# A nanobody against ClpS

The target is Clp protease ClpS from an Acidobacteriota bacterium: MTQTITRKEREDRSLEEKAPLFNVVLLNDDDHSYDYVIEMLQKIFCFSWQQAYDHAVEVDFTGRTILITCGLEEAQFARDQVHSYGVDHRIPHCRGSMSAIIEPAEPSAS

The starting nanobody, numbered sequentially along its chain: QVQLQESGGGLVQAGGSLRLSCAASGSISNFYAAGWYRQAPGKQRELVAAIYGVVLTYYANSVKGRFTISRDNAANTVYLQMNSLKPEDTAVYYCNVKTKYGRIGSPSYWGQGTQVTVSS

In silico complex, binder last:
């Protein structure tokens, strides 16, 4: 995967209109610790500690955070990884994984 | 019982500075995290800066390097130092505090807001 380039819409103009982009959005809840969110995001998305912490703050304070913007199949895979990550063992009676959604990205959101 | 008191807003010319204060009292005076939001007319409220404990900070990209959030635990007060102000920083600024340690989604408490107006 050419991560820094293939994420950009600029590389193939003939493919731009056939390759819509999607946001993977993490949603707030009251069932997970900050440590859980940071660990999960680092493991699934290979974020630095600071990137994962910033996302945890965003989701906590605003209700949502955009994790990545990518093609539909990659977005579905990422959402599914969030949904399958498992319970937060630090939280008694934690009911499961966090939730993520997929939404269309704005064309110039890069 | 007064819970959150914001102050420090006003009119300033572009390039100027303001310092916002948010004093917590009563049952919320021992908050673990705080944030500053802003809302311009016709726009959604956005998170500008946050502080977790006393040292872990967050800044929206639009304000990094210009704004600094800090906390004085002895005064139960959170500050937002705003430097190099621009007209697009014009908004009502709201303080928010969170009292439940260690987990996301904890209840939060809001101030009433203070107006910041930056003239060109």
């Amino acid at each position: 995967m050419t991560q820094t380039i293939t994420r950009k819409e600029r590389e193939d103009r003939s493919l731009e209109e056939k390759a819509p982009l999607f946001n993977v959005v993490l949603l707030n809840d009251d069932d997970h610790s900050y440590d859980y969110v940071i660990e999960m995001l680092q493991k699934i998305f290979c974020f630095s500690w600071q990137q994962a912490y910033d996302h945890a703050v965003e989701v906590d304070f605003t209700g949502r955070t955009i994790l990545i913007t990518c093609g539909l199949e990659e977005a579905q895979f990422a959402r599914d990884q969030v949904h399958s990550y498992g319970v937060d063992h630090r939280i008694p009676h934690c009911r499961g994984s966090m939730s993520a959604i997929i939404e269309p990205a704005e064309p110039s959101a890069s | 019982q007064v819970q959150l008191q914001e102050s420090g807003g006003g009119l300033v010319q572009a390039g100027g500075s303001l310092r916002l204060s948010c004093a917590a009292s009563g049952s919320i005076s021992n908050f673990y995290a705080a944030g500053w939001y802003r809302q311009a007319p016709g726009k959604q409220r956005e998170l500008v800066a946050a502080i977790y404990g006393v040292v872990l900070t967050y800044y929206a990209n639009s304000v990094k390097g210009r704004f600094t959030i800090s906390r004085d635990n002895a005064a139960n007060t959170v500050y937002l130092q705003m430097n190099s102000l621009k007209p697009e920083d014009t908004a009502v600024y709201y303080c928010n505090v969170k009292t439940k340690y260690g987990r996301i989604g904890s209840p939060s408490y809001w101030g009433q807001g203070t107006q910041v107006t930056v003239s060109s």

All structures and outcomes here are model predictions, and none has been checked by experiment.

## CDR3 and the flanking loops

Is A33->P + R103->Q + G105->L bad news for the nanobody's predicted binding?

Result: Yes, predicted binding suffers badly, and the starting design remains the baseline, the best design so far. Originally, binder A33 rests against target F61, while in CDR3, R103 hydrogen-bonds to the backbone of target D30 and G105 to target D29 and D60. The variant has no reliable pose. Leucine may crowd the glycine's close approach, but any of the substitutions could be responsible.

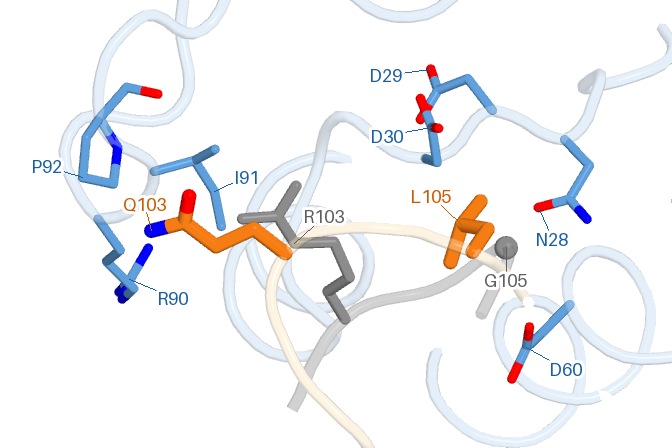
G105->L and R103->Q, laid onto the earlier pose near target D29, D30, D60 and I91, with old side chains gray, new ones orange and target residues blue. Only one of the repeated predictions is pictured each time, with dashes for its possible hydrogen bonds; some don't hold up in repeat predictions, and the text doesn't count them.

Is the Y52->W + Y58->M + I104->H variant predicted to bind worse than the baseline?

Result: Yes, far worse, with no dependable placement on the target. In the baseline's CDR2, Y52 lies against target Y34 and Y53, and Y58 against target D54, V57 and E58, hydrogen-bonding to E58. Binder I104 nestles among target D29, H32, Y34, V37, D60 and M98. Methionine lacks tyrosine's hydroxyl, and polar histidine may suit the partly greasy I104 site poorly.

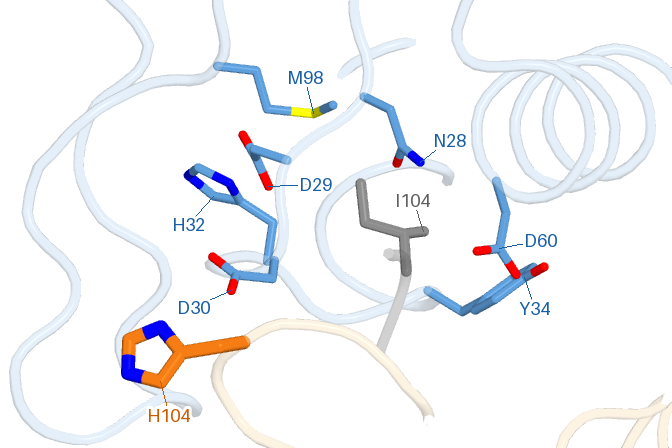
I104->H, laid onto the earlier pose near target D29, H32, Y34, D60 and M98.

Suppose someone swapped in Y52->R. Would that be an upgrade for predicted binding?

Result: Yes, a predicted upgrade, and it becomes the baseline. Arginine lies against target Y34 and Y53 just as tyrosine did, so the contact partners do not explain the gain. Its positive charge may suit those aromatic rings and the generally acidic surface.

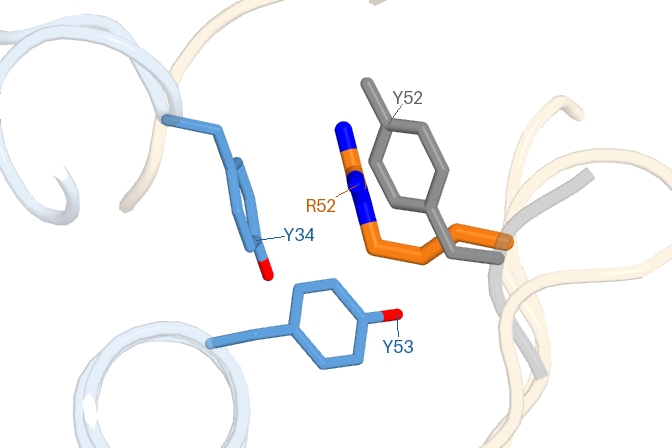
Y52->R beside target Y34 and Y53.

Is S29->A + K100->R + Y101->K bad news for predicted binding?

Result: No, good news: predicted binding rises, and all three substitutions carry forward. None of the old residues holds a steady contact, and afterward only binder R100, in CDR3, brushes target D30. Extra positive charge near the target's aspartate-rich loop may help, but the credit cannot be divided.

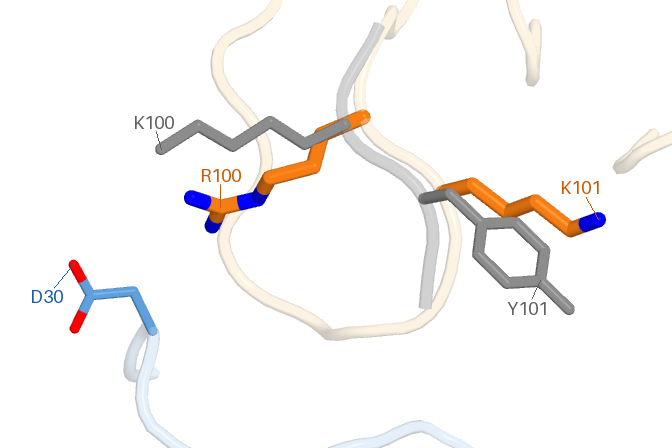
K100->R and Y101->K with target D30.

## Around target F61 and the aspartate-rich loop

Is the A50->H + G105->A variant predicted to bind worse than the baseline?

Result: Yes, much worse, and no convincing pose emerges. Binder A50 normally sits against target F61, where histidine may be too large. At binder position 105, even a methyl group could disturb the backbone hydrogen bonds to target D29 and D60. Either change might be enough.

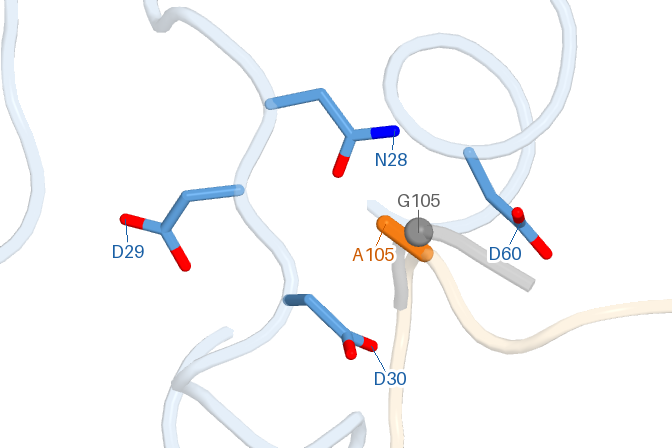
G105->A near target N28, D29, D30 and D60.

Suppose someone swapped in A34->W + T57->L + I104->Y. Would predicted binding get an upgrade?

Result: No, a steep predicted downgrade. Binder positions 34 and 57 still only graze target F61 and Y53, respectively. Y104 gives up the isoleucine's site and merely brushes target D30, while binder G102 and R103 lose their hydrogen bonds. The ring may be too large, dislodging CDR3. A new salt bridge from binder K64 to target D54 does not compensate.

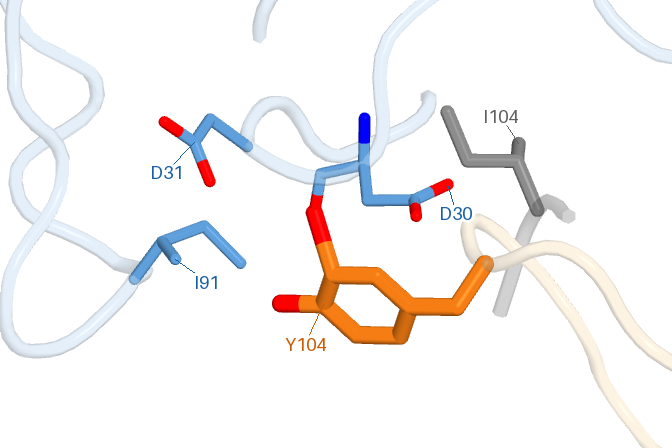
I104->Y near target D30, D31 and I91, with the old binder laid onto the new pose.

Is R103->W + I104->L bad news for predicted binding?

Result: No, the prediction is neutral, and the baseline stays. Binder W103 keeps the hydrogen bond to target D30's backbone and lies against target D30, I91 and H93. L104 keeps its backbone pairing with target H32 but packs only against Y34 and D60. The binder's K98 salt bridge to target D60 and G102 hydrogen bond to target Y34 disappear. Gains and losses may cancel.

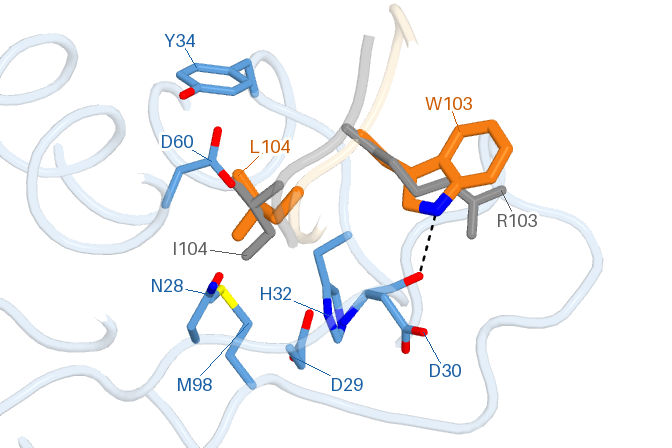
I104->L and R103->W near target D29, D30, H32, Y34, D60 and M98.

Is the Y58->T + G105->K variant predicted to bind worse than the baseline?

Result: Yes, considerably worse. The shorter binder T58 loses the hydrogen bond to target E58 and only skims V57. K105 lies against target N28, D29 and D30 but forfeits glycine's backbone hydrogen bonds, and binder I104 shifts from target D29 and M98 toward A56 and V59. Binder R100 gains a salt bridge to target D30, yet charge pairing apparently cannot replace a close fit.

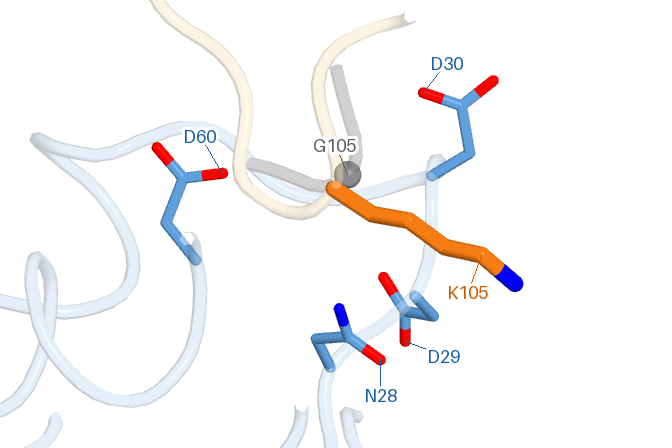
G105->K beside target N28, D29, D30 and D60.

## Side chains of CDR3 and CDR2

Suppose someone swapped in T99->L. Would that be an upgrade for predicted binding?

Result: No, the prediction is more of a wash, so T99 stays. Neither side chain at this CDR3 position steadily touches the target, which probably leaves the added hydrophobic surface unused.

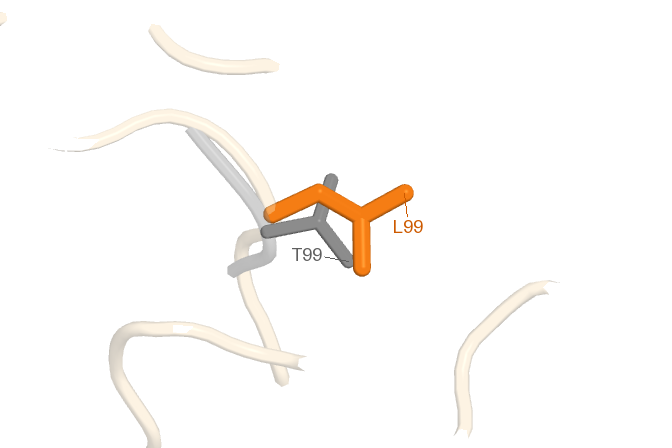
T99->L, with no target residue close enough to draw.

Is Y58->H + I104->G bad news for predicted binding?

Result: Yes, predicted binding falls sharply, and the pose becomes unreliable. Glycine removes the side chain that fills the space by target Y34, V37 and M98, and histidine may not reach target E58 as tyrosine does. Their separate costs are unknown.

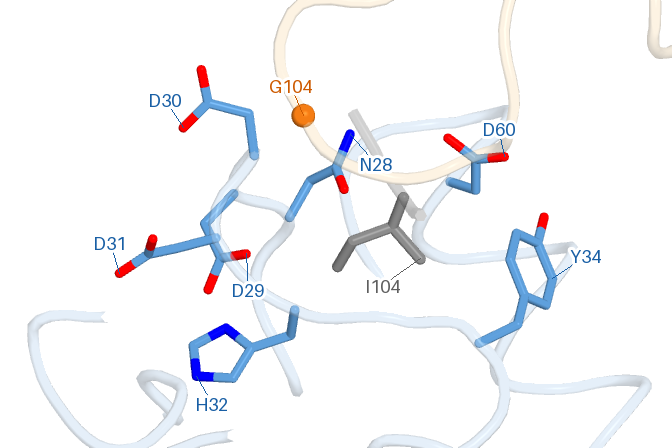
I104->G, laid onto the earlier pose near target D29, H32, Y34 and D60.

Is the L56->M variant predicted to bind worse than the baseline?

Result: No, it is about equivalent, and L56 stays. In the baseline, this CDR2 leucine only grazes target W49 and Y53. Flexible methionine settles against both rings, and its backbone hydrogen-bonds to Y53, yet the closer contact brings no clear predicted benefit.

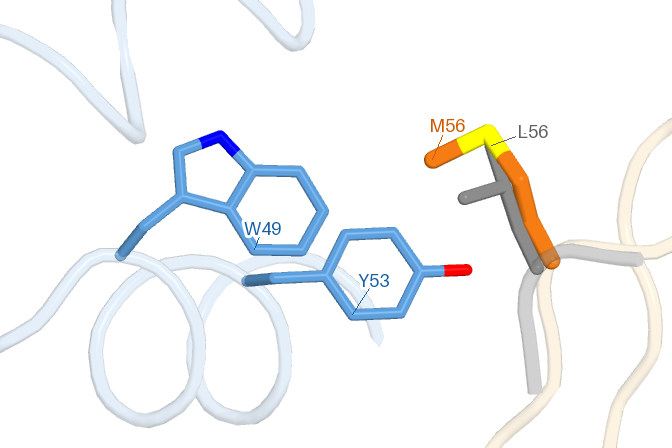
L56->M beside target W49 and Y53.

Suppose someone swapped in T57->Y. Would predicted binding get an upgrade?

Result: No, predicted binding is much the same, and T57 is kept. The binder's threonine brushes target Y53, while tyrosine brushes Q50 and Y53. This position seems too peripheral for a ring to add much.

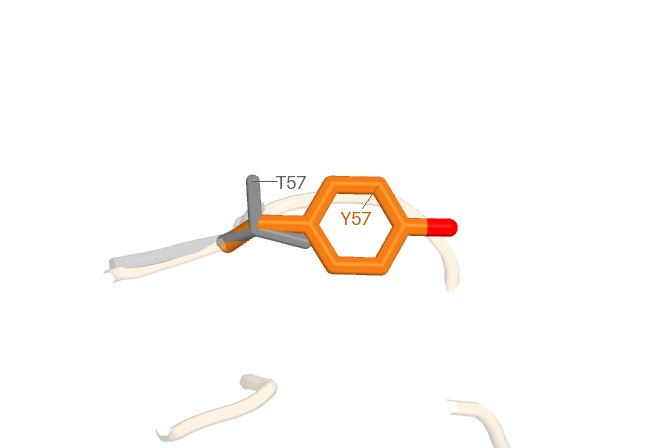
T57->Y, with no target residue near enough to show.

## The CDR3 flanks and the F61 surface

Is K98->H + R100->N + R103->H bad news for predicted binding?

Result: Yes, predicted binding suffers. Binder H98 still lies against target D60 and F61 but loses lysine's salt bridge and hydrogen bond to D60. N100 no longer reaches target D30, and H103 trades the hydrogen bond to D30's backbone for glancing contacts. Removing so much positive charge beside an acidic surface is a plausible cause.

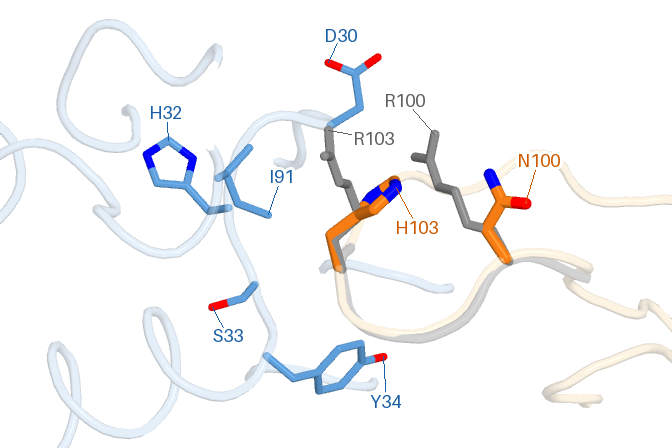
R103->H and R100->N near target D30, H32, S33, Y34 and I91.

Is the Y32->G + S106->G variant predicted to bind worse than the baseline?

Result: No, it is predicted to bind better and becomes the baseline. Binder position 32, in CDR1, makes no steady contact either way. Where S106 grazed target D60, G106 forms a backbone hydrogen bond to target D30. Binder R100 gains a salt bridge to D30 and A33 settles against target F61, though G105 loses its bond to target D29. Glycine's flexibility may let the loops reseat, but neither substitution is tested alone.

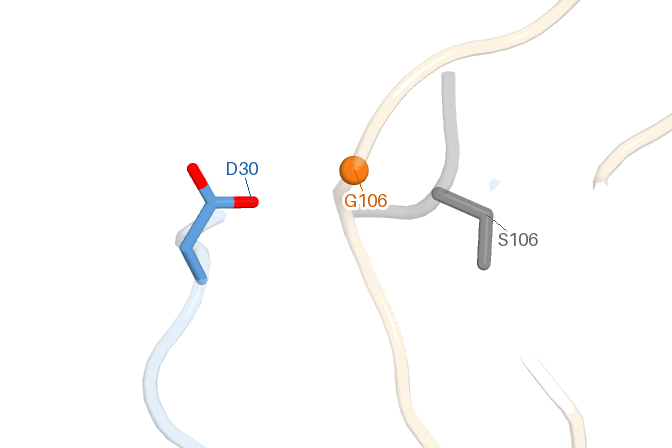
S106->G beside target D30.

Suppose someone swapped in G35->W + T57->W. Would that be an upgrade for predicted binding?

Result: No, a large predicted downgrade, without a trustworthy pose. Binder G35 just touches target F61, and T57 skims target Q50, Y53 and D54. Since position 57 tolerates tyrosine, crowding at position 35 is the likelier cause.

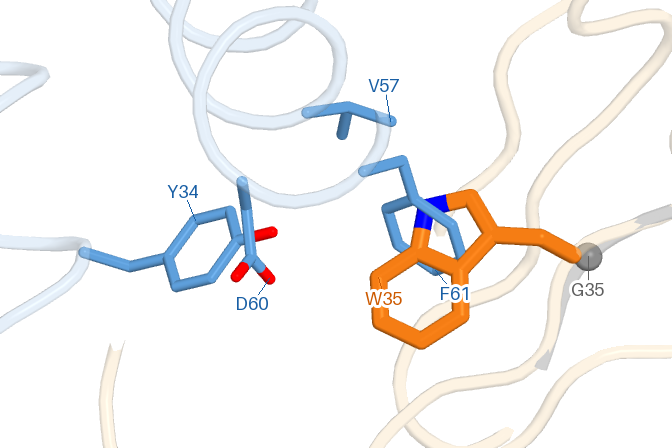
G35->W, laid onto the earlier pose near target Y34, V57, D60 and F61.

Is A34->Q + G35->R + Y58->W bad news for predicted binding?

Result: Yes, predicted binding drops heavily, and the baseline stands. Binder Q34 loses alanine's light touch on target F61. R35 presses against that ring, perhaps displacing binder K98, which loses its F61 contact and its hydrogen bond to target D60's backbone. W58 retains only target V57, giving up D54 and E58, and binder I104 no longer packs against target H32.

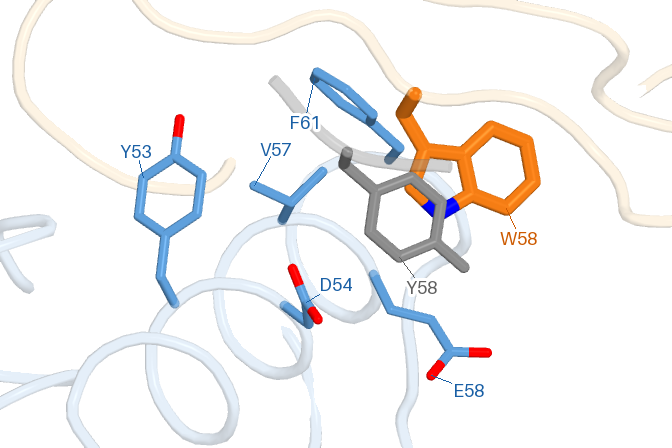
Y58->W beside target Y53, D54, V57, E58 and F61.

## What this target wants

The best design carries S29->A + Y32->G + Y52->R + K100->R + Y101->K + S106->G. It is predicted to bind far better than the start, with a confidently modelled interface.

Its sequence: QVQLQESGGGLVQAGGSLRLSCAASGSIANFGAAGWYRQAPGKQRELVAAIRGVVLTYYANSVKGRFTISRDNAANTVYLQMNSLKPEDTAVYYCNVKTRKGRIGGPSYWGQGTQVTVSS

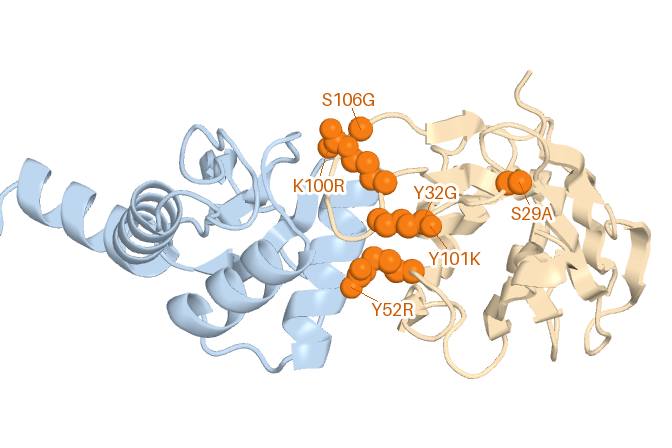
The final complex, with the target pale blue, the binder pale orange and side chains that differ from the start as orange spheres.

The predictions favor leaving room for target F61, with small binder residues at 33, 35 and 50 beside framework Y37 and L47, which are never varied. In CDR2, they favor R52 against target Y34 and Y58 reaching target E58. Extra contact from binder positions 56 and 57 adds little.

In CDR3, they favor positive K98 and R100 facing target D60 and D30, arginine or possibly tryptophan at 103, and a medium aliphatic side chain at 104. Glycines at 102, 105 and 106 supply backbone hydrogen bonds to the target.

The changes to avoid appear to be bulk near target F61, loss of positive charge beside the aspartates, replacement of binder Y58 or G105, and a ring or glycine at binder position 104. These warnings all come from combined substitutions, so each remains an inference.